Student: How does a binder grip a surface where hydrophobic strand residues lie among acidic loops and helix-borne arginines? The target is a bacterial citrate lyase acyl carrier protein: MEIIKDALAGTLESSDVMVRIGPCDEPGIHLELESLVKQQFGNAIERVARETLAKLGVERAHVVIDDKGALECVLRARVQAAVMRAAEQTEIQWGAI

The starting nanobody, numbered sequentially rather than by an antibody scheme, is: QVQLQESGGGLVQAGGSLRLSCAVSGSTLSPYYMGWYRQAPGKQREFVASIDIYGRARYRDSVKGRFTISRDNAKNTVYLQMNSLKPEDTAVYYCNAHIYSRSSPDGWEDYWGQGTQVTVSS

Structure prediction before any mutation:
């Protein structure tokens, strides 16, 4: 799945995570992580995010994860939502009037 | 309500410069993320540059060093300064903005402008 635009999913509220994904010219997943539990769970958070991106077939992206203590299932859902939004490019749409 | 209004496109000689602007109206919140995309005839739309609310910018490799994105949060406006323009930069340039809606738990809304033509003659 190709990342063709910037997209976001999730919030910065407690027990949630905000995932930002954007196009990247360089191969691979270029990930930045901020988390309330980074020292304890940062490796697990990054692994889950990278696994989810791999299952979705994302080979190149810039990813920013801002975690406020999300459960693993929430993180997977937000990564998936961000990818779906960022890969869904068909036409340029005029903003709502 | 939310509208994106692009301006600054036109015809320019190779090596020249243009400055694009995109103003966001109809929102009381500053966009979290603003960016520029471009689409040449017969090609897919491609990312050019983006900038977040904190001023962190990213660029497509082919425009790094030639293009500069900046924003004025007081005016909800993003700019793209395009220097050393090449014929390959010819495209319709589209503005994009990501605005958070408090009305839903994951209410990210993205908006697009109508595009402005940039034509670079050799």
């Amino acid at each position: 799945m190709e990342i063709i635009k910037d997209a976001l999913a999730g919030t910065l509220e407690s027990s949630d995570v905000m995932v930002r994904i954007g196009p990247c010219d360089e191969p691979g997943i270029h990930l930045e992580l901020e988390s309330l539990v980074k020292q304890q769970f940062g490796n697990a958070i990054e692994r889950v995010a990278r696994e989810t991106l791999a299952k979705l077939g994302v080979e190149r992206a810039h990813v920013v994860i801002d975690d406020k203590g999300a459960l693993e299932c929430v993180l997977r859902a937000r990564v998936q939502a961000a990818v779906m939004r960022a890969a869904e490019q068909t036409e340029i749409q005029w903003g709502a009037i | 309500q939310v509208q994106l209004q692009e301006s600054g496109g036109g015809l320019v000689q190779a090596g020249g410069s243009l400055r694009l602007s995109c103003a966001v109206s109809g929102s009381t919140l500053s966009p979290y993320y603003m960016g520029w995309y471009r689409q040449a005839p017969g090609k897919q739309r491609e990312f050019v540059a983006s900038i977040d609310i904190y001023g962190r910018a990213r660029y497509r490799d082919s425009v790094k060093g030639r293009f500069t994105i900046s924003r004025d949060n007081a005016k909800n406006t993003v700019y793209l300064q395009m220097n050393s323009l090449k014929p390959e930069d010819t495209a319709v340039y589209y503005c994009n903005a990501h605005i958070y809606s408090r009305s839903s738990p994951d209410g990210w809304e993205d908006y697009w402008g109508q595009g402005t033509q940039v034509t670079v003659s050799s």

Tutor: It has to cover the nonpolar patches while leaving nearby charges with partners or water. All the structures and binding changes here are computed predictions, not measurements. Each step is compared with the baseline, the best design so far.

Student: What do the binder mutations Tyr32Phe, Tyr33Glu, Asp106His and Tyr111Asp do to the interaction?

Tutor: They loosen it greatly in the prediction, leaving no reliable pose. In the baseline's CDR1 loop, Tyr32 rests on target Leu8 and Tyr33 on target Asp6. In CDR3, Asp106 pairs with target Arg78 and Arg85, while Tyr111 has no steady partner. Glutamate beside Asp6 could be repelled, but no single mutation can be blamed.

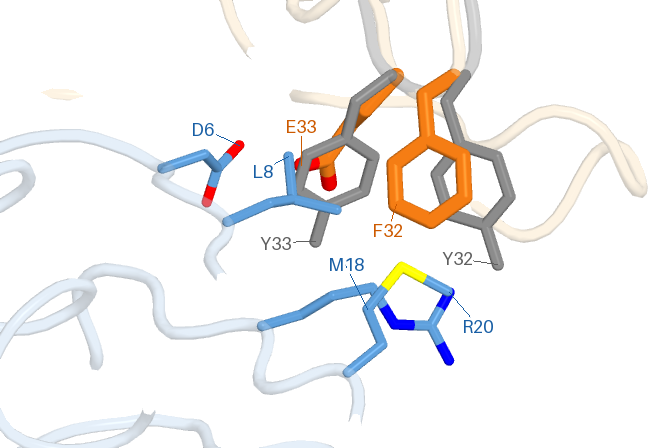
Tyr32Phe and Tyr33Glu overlaid on the earlier pose near target Asp6, Leu8 and Arg20, with old side chains gray, new ones orange and target residues blue. Each close-up shows one of several predicted models, with close polar atoms joined by dashes; the text follows the consensus of the predictions, so the two can differ.

Student: Can the Tyr100Leu variant out-bind the baseline?

Tutor: No, it is predicted to fall far short. Tyr100 in CDR3 lies against target Thr11, and with leucine the model finds no dependable arrangement. A flat ring may matter in this version of the loop, though one contact hardly explains so large a loss.

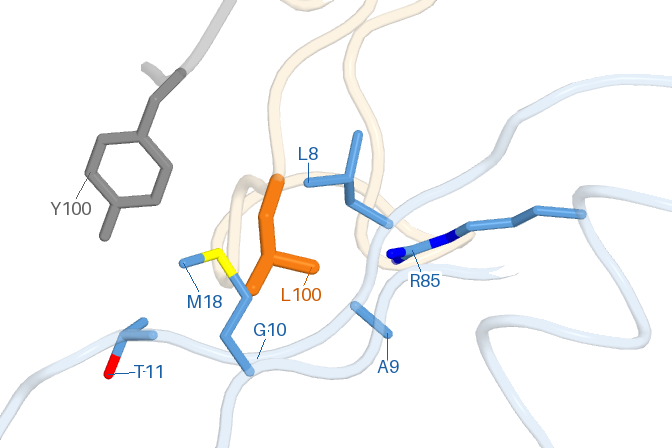
Tyr100Leu overlaid on the earlier pose near target Thr11 and Met18.

Student: How does Asp106Tyr rate: helps, hurts or neutral?

Tutor: It hurts predicted binding badly, and no pose is trustworthy. Besides its two salt bridges, Asp106 touches target Ala9 and hydrogen-bonds to the Gly10 backbone. Tyrosine removes the charge and adds a bulky ring where there may be little room.

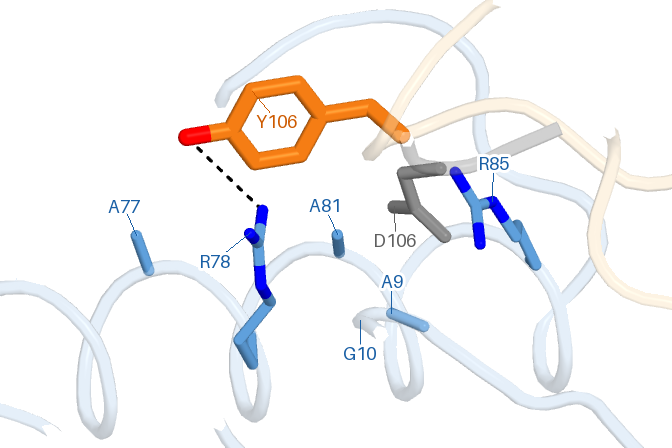
Asp106Tyr near target Ala9, Gly10, Arg78 and Arg85.

Student: Do Tyr33Pro, Arg56Gln and Trp108Met leave binding intact?

Tutor: No, they severely impair predicted binding, and the placement becomes uncertain. Trp108 in CDR3 covers target Leu8, Ala9 and Met18 and bonds to the Gly10 backbone. Arg56 in CDR2 sits near target Arg20, so glutamine might relieve repulsion, while proline could distort CDR1 beside Asp6. Their effects cannot be separated.

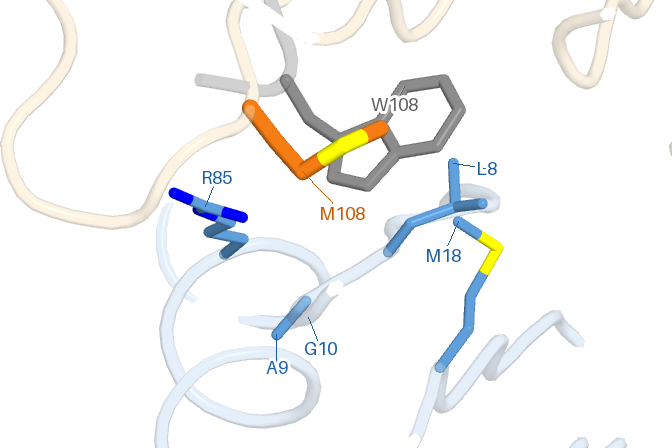
Trp108Met near target Leu8, Ala9 and Met18.

Student: Would you expect Asp106Asn to destabilise the complex?

Tutor: No, its predicted stability stays about the same. Asparagine gives up both salt bridges but lies against target Arg85 and makes a backbone-to-backbone hydrogen bond with Gly10. Binder Asp110 picks up a salt bridge to Arg85, and Tyr33 loses contact with Asp6. Given the tyrosine result, a compact polar shape seems more important here than charge. The starting design remains the baseline.

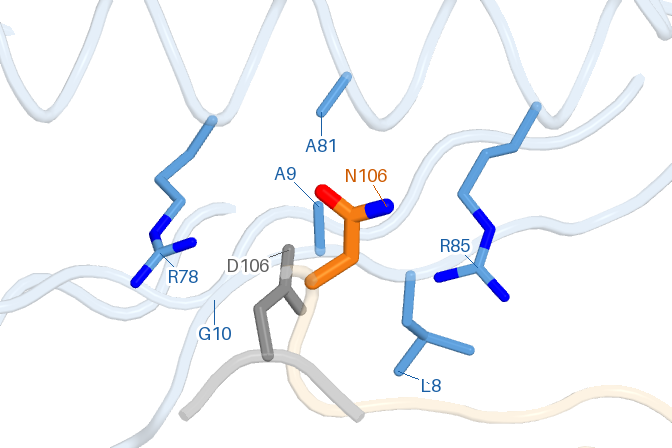
Asp106Asn near target Gly10, Arg78 and Arg85.

Student: With Asp52Tyr, Arg58Lys and Tyr111Phe, would the binder hold on more firmly?

Tutor: No, far less firmly by prediction, with no credible pose. In CDR2, Asp52 pairs with target Arg20, while Arg58 pairs with Asp6, bonds to the Pro23 backbone and leans on His62. Tyrosine cannot keep a salt bridge, and lysine lacks arginine's flat, multi-donor tip. Either could matter; position 111 has no regular contact to lose.

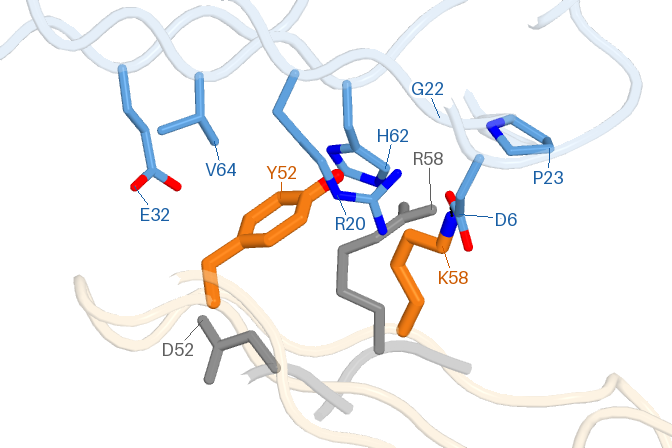
Arg58Lys and Asp52Tyr near target Asp6, Arg20, Pro23 and His62.

Student: What does Ser50Leu do to the interaction?

Tutor: It loosens the predicted interaction. Ser50 in CDR2 hydrogen-bonds to target Asp6. Leucine cannot, and the binder adopts a different pose in which Leu50 only grazes target Val64. That suggests a small hydroxyl group helps position the binder.

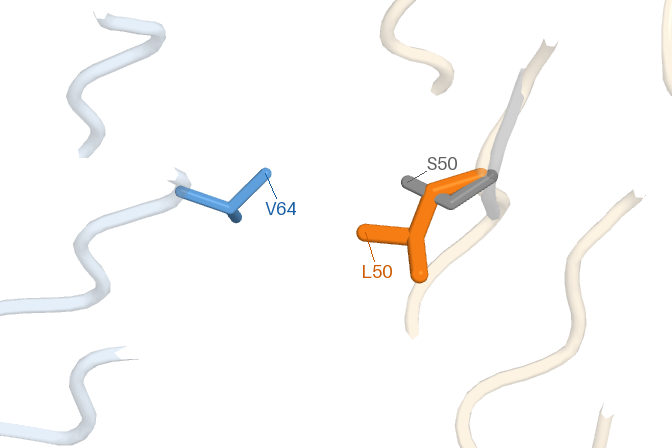
Ser50Leu near target Val64, with the old binder laid onto the new pose.

Student: Can a variant with Ser50Lys, Arg56Tyr and Arg58Asn out-bind the baseline?

Tutor: No, it falls far short in the model, without a convincing pose. Lysine could in principle pair with target Asp6, but it is much longer than serine. Asparagine probably cannot span Arg58's contacts. Removing Arg56's charge near target Arg20 does not rescue the combination.

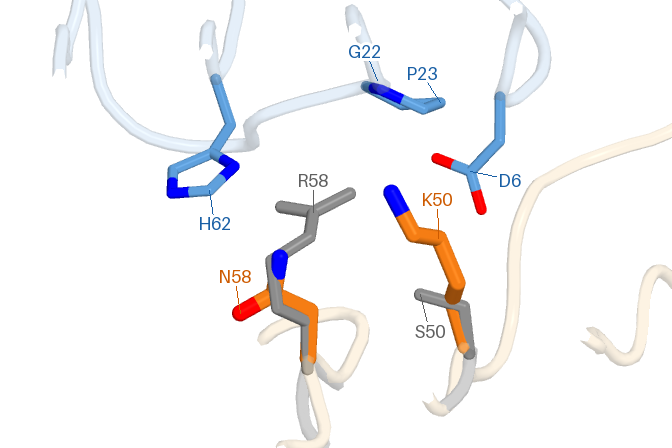
Arg58Asn and Ser50Lys overlaid on the earlier pose near target Asp6, Pro23 and His62.

Student: How does Tyr100Phe rate?

Tutor: It helps predicted binding and becomes the baseline. The ring still meets target Thr11, so the hydroxyl appears dispensable. The gains lie elsewhere in CDR3: Pro105's backbone bonds to target Arg78, Asp106 pairs backbones with Gly10, and Asp110 forms a salt bridge with Arg85. Perhaps the loop settles better.

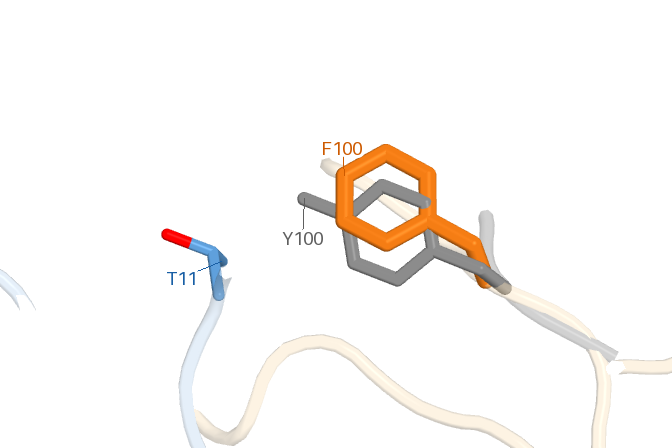
Tyr100Phe beside target Thr11.

Student: Do Tyr32Thr, Arg102Lys and Asp106Gly leave binding intact?

Tutor: No, predicted binding suffers heavily and the pose is unresolved. In this baseline, Tyr32 covers target Leu8 and Met18, CDR3's Arg102 pairs with Glu13, and Asp106 sits against Ala9 and Gly10. Threonine offers less surface, lysine changes the charge geometry and glycine may slacken the loop. Any of these could contribute.

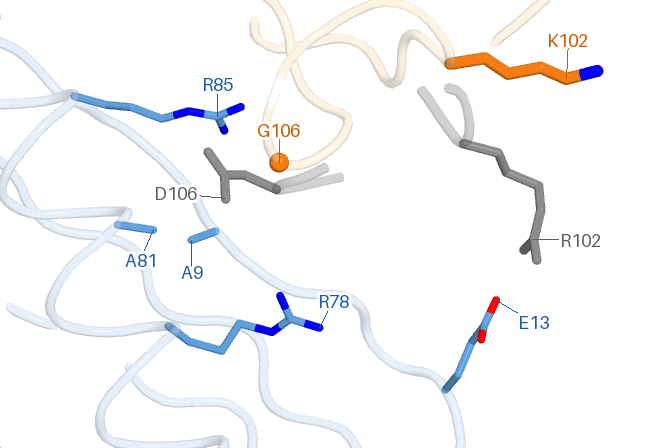
Asp106Gly and Arg102Lys near target Ala9, Glu13 and Arg85.

Student: Would you expect Tyr33Leu, His98Leu and Phe100Leu to destabilise the complex?

Tutor: No, the complex is predicted to be stabilised, and all three carry forward. Position 33 trades target Leu8 for Asp6 while keeping Arg20. In CDR3, His98 bonded to the Asp6 backbone and touched Leu8; leucine loses that bond but lies along Asp6, Ala7 and Leu8, plausibly suiting the strand's nonpolar face. Binder Ser50 gains a hydrogen bond to Arg20 and Asp106 a salt bridge to Arg85, although three CDR3 backbone bonds disappear.

Leu100 has no steady contact. Leucine there fares very badly as a lone mutation of the starting design, so its effect apparently depends on its neighbours. The credit belongs to the group.

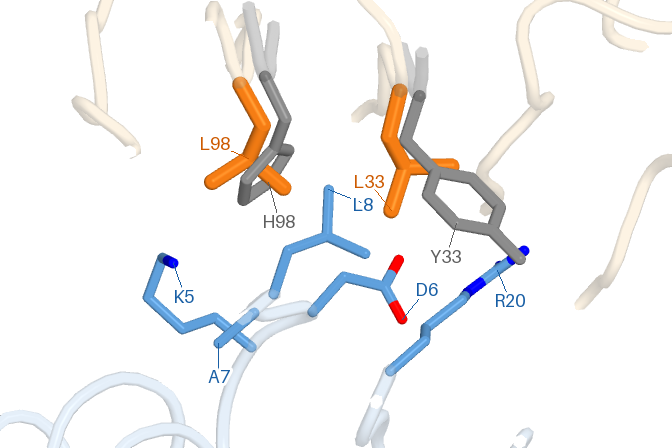
His98Leu and Tyr33Leu near target Asp6, Ala7, Leu8 and Arg20.

Student: With Arg58Tyr, would the binder hold on more firmly?

Tutor: No, the prediction is much less firmly. Tyrosine touches target His62 and Arg20 and bonds to Glu32, but loses the Asp6 salt bridge and the hydrogen bonds to Pro23 and His62. The pose shifts, taking binder Tyr32 off Leu8 and Met18 and breaking Asp106's pairing with Arg85. New salt bridges from Asp52 and Arg56 do not compensate, which suggests Arg58 anchors the orientation.

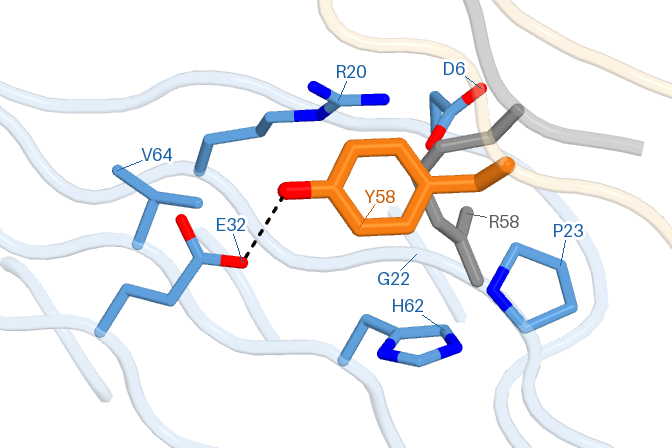
Arg58Tyr near target Asp6, Pro23, Glu32 and His62.

Student: What do Tyr32Phe, Leu33Phe, Arg58Pro and Pro105Ala do to the interaction?

Tutor: They loosen it drastically in the model, which settles on no clear pose. Proline cannot supply Arg58's hydrogen bonds, making it a reasonable suspect. But both CDR1 mutations also alter packing, around target Leu8 and Arg20, and Pro105, which only brushes Thr11, may shape CDR3.

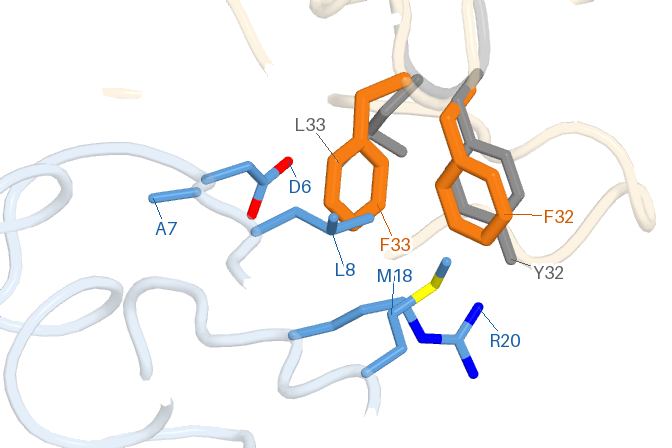
Leu33Phe and Tyr32Phe near target Asp6, Leu8, Met18 and Arg20.

Student: Can a variant with Leu29Ser, Ala57Thr, Ser104Ala and Trp108Val out-bind the baseline?

Tutor: Yes, it is predicted to, and it becomes the baseline. Positions 29, 57 and 104, one in each CDR, have no lasting target contact before or after. Val108 keeps target Leu8, gives up Ala9 and Gly10, and bonds through its backbone to Arg85. Binder Leu100 now reaches Met18 as Tyr32 leaves it, while Arg56 pairs with Glu34 and Arg102 with Glu13. The smaller side chain may let CDR3 repack, but valine is not tested alone.

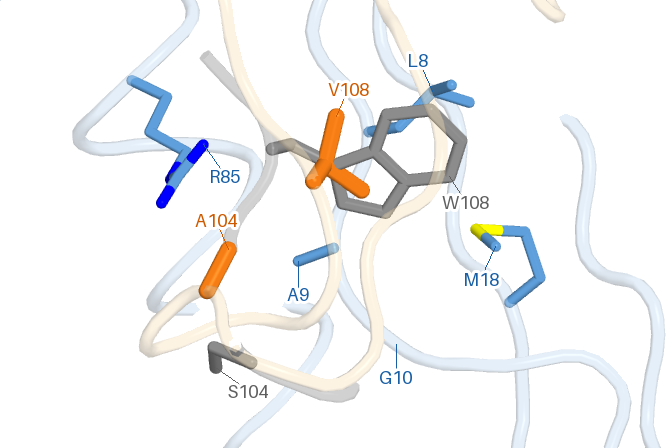
Trp108Val and Ser104Ala with target Leu8, Ala9, Met18 and Arg85.

Student: How does Tyr32Trp rate?

Tutor: It is neutral for predicted binding, so the baseline stays. Tryptophan rests on target Leu8 just as tyrosine does, and the larger ring finds no additional partner.

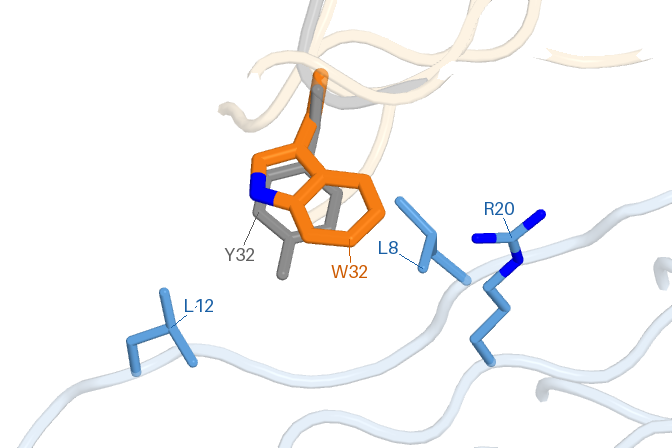
Tyr32Trp near target Leu8, Leu12 and Arg20.

Student: Do Tyr32Pro, Leu98Val, Pro105Ile and Val108Ala leave binding intact?

Tutor: No, they sharply impair predicted binding. Pro32 still touches target Leu8, but Val98 loses Asp6 and Ala7, and Ala108 loses Leu8 while keeping its backbone bond. Ile105 only skims Arg78. The Met18 contact and the salt bridges to Glu13 and Glu34 vanish, despite new packing by binder Leu33 and Tyr54. The shorter side chains may cover the strand too thinly, though the proline changes could also reshape the loops.

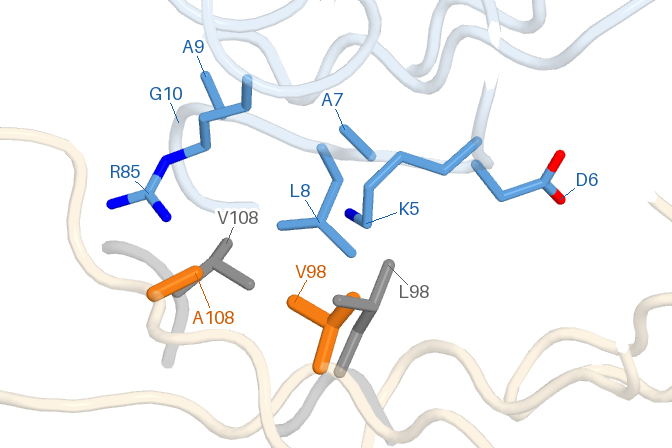
Leu98Val and Val108Ala near target Asp6, Ala7, Leu8 and Arg85.

Student: Which design is best overall?

Tutor: The one carrying Leu29Ser, Tyr33Leu, Ala57Thr, His98Leu, Tyr100Leu, Ser104Ala and Trp108Val. It is predicted to bind far better than the start, with a confidently modelled interface: QVQLQESGGGLVQAGGSLRLSCAVSGSTSSPYLMGWYRQAPGKQREFVASIDIYGRTRYRDSVKGRFTISRDNAKNTVYLQMNSLKPEDTAVYYCNALILSRSAPDGVEDYWGQGTQVTVSS

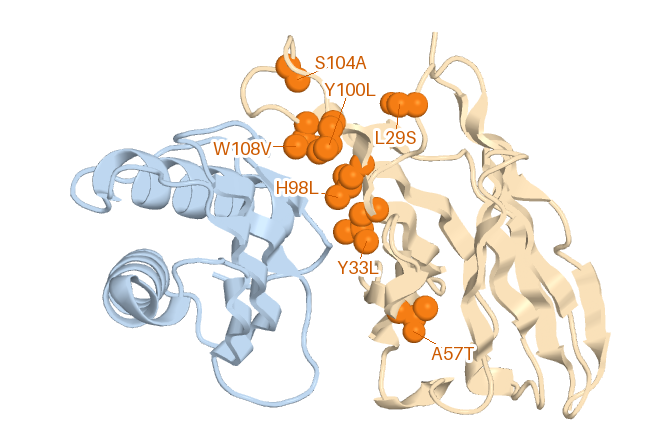
The whole final complex, with the target pale blue, the binder pale orange and the side chains that differ from the start as orange spheres.

Student: So what does this target want from a binder?

Tutor: The predictions favor hydrophobic cover around target Leu8 and Met18: an aromatic ring at binder position 32 and aliphatic side chains at 98, 100 and 108, with Leu33 alongside on Asp6 and Arg20. The aliphatic choices succeed in groups and may not transfer singly.

The clearest polar preferences are a small hydrogen bonder at 50 for target Asp6, arginine at 58 for Pro23 and His62, and a compact aspartate or asparagine at 106 beside Gly10 and Arg85. Around them, binder Arg45, Arg56, Arg102 and Asp110 pair with target Glu88, Glu34, Glu13 and Lys5 respectively. Framework residues Tyr37, Phe47 and Trp112 add packing, though none is varied.

The predictions argue against bulk at 50 or 106, replacing Arg58, and probably trimming 98 and 108 together. Keeping the pose appears to matter more than collecting new salt bridges.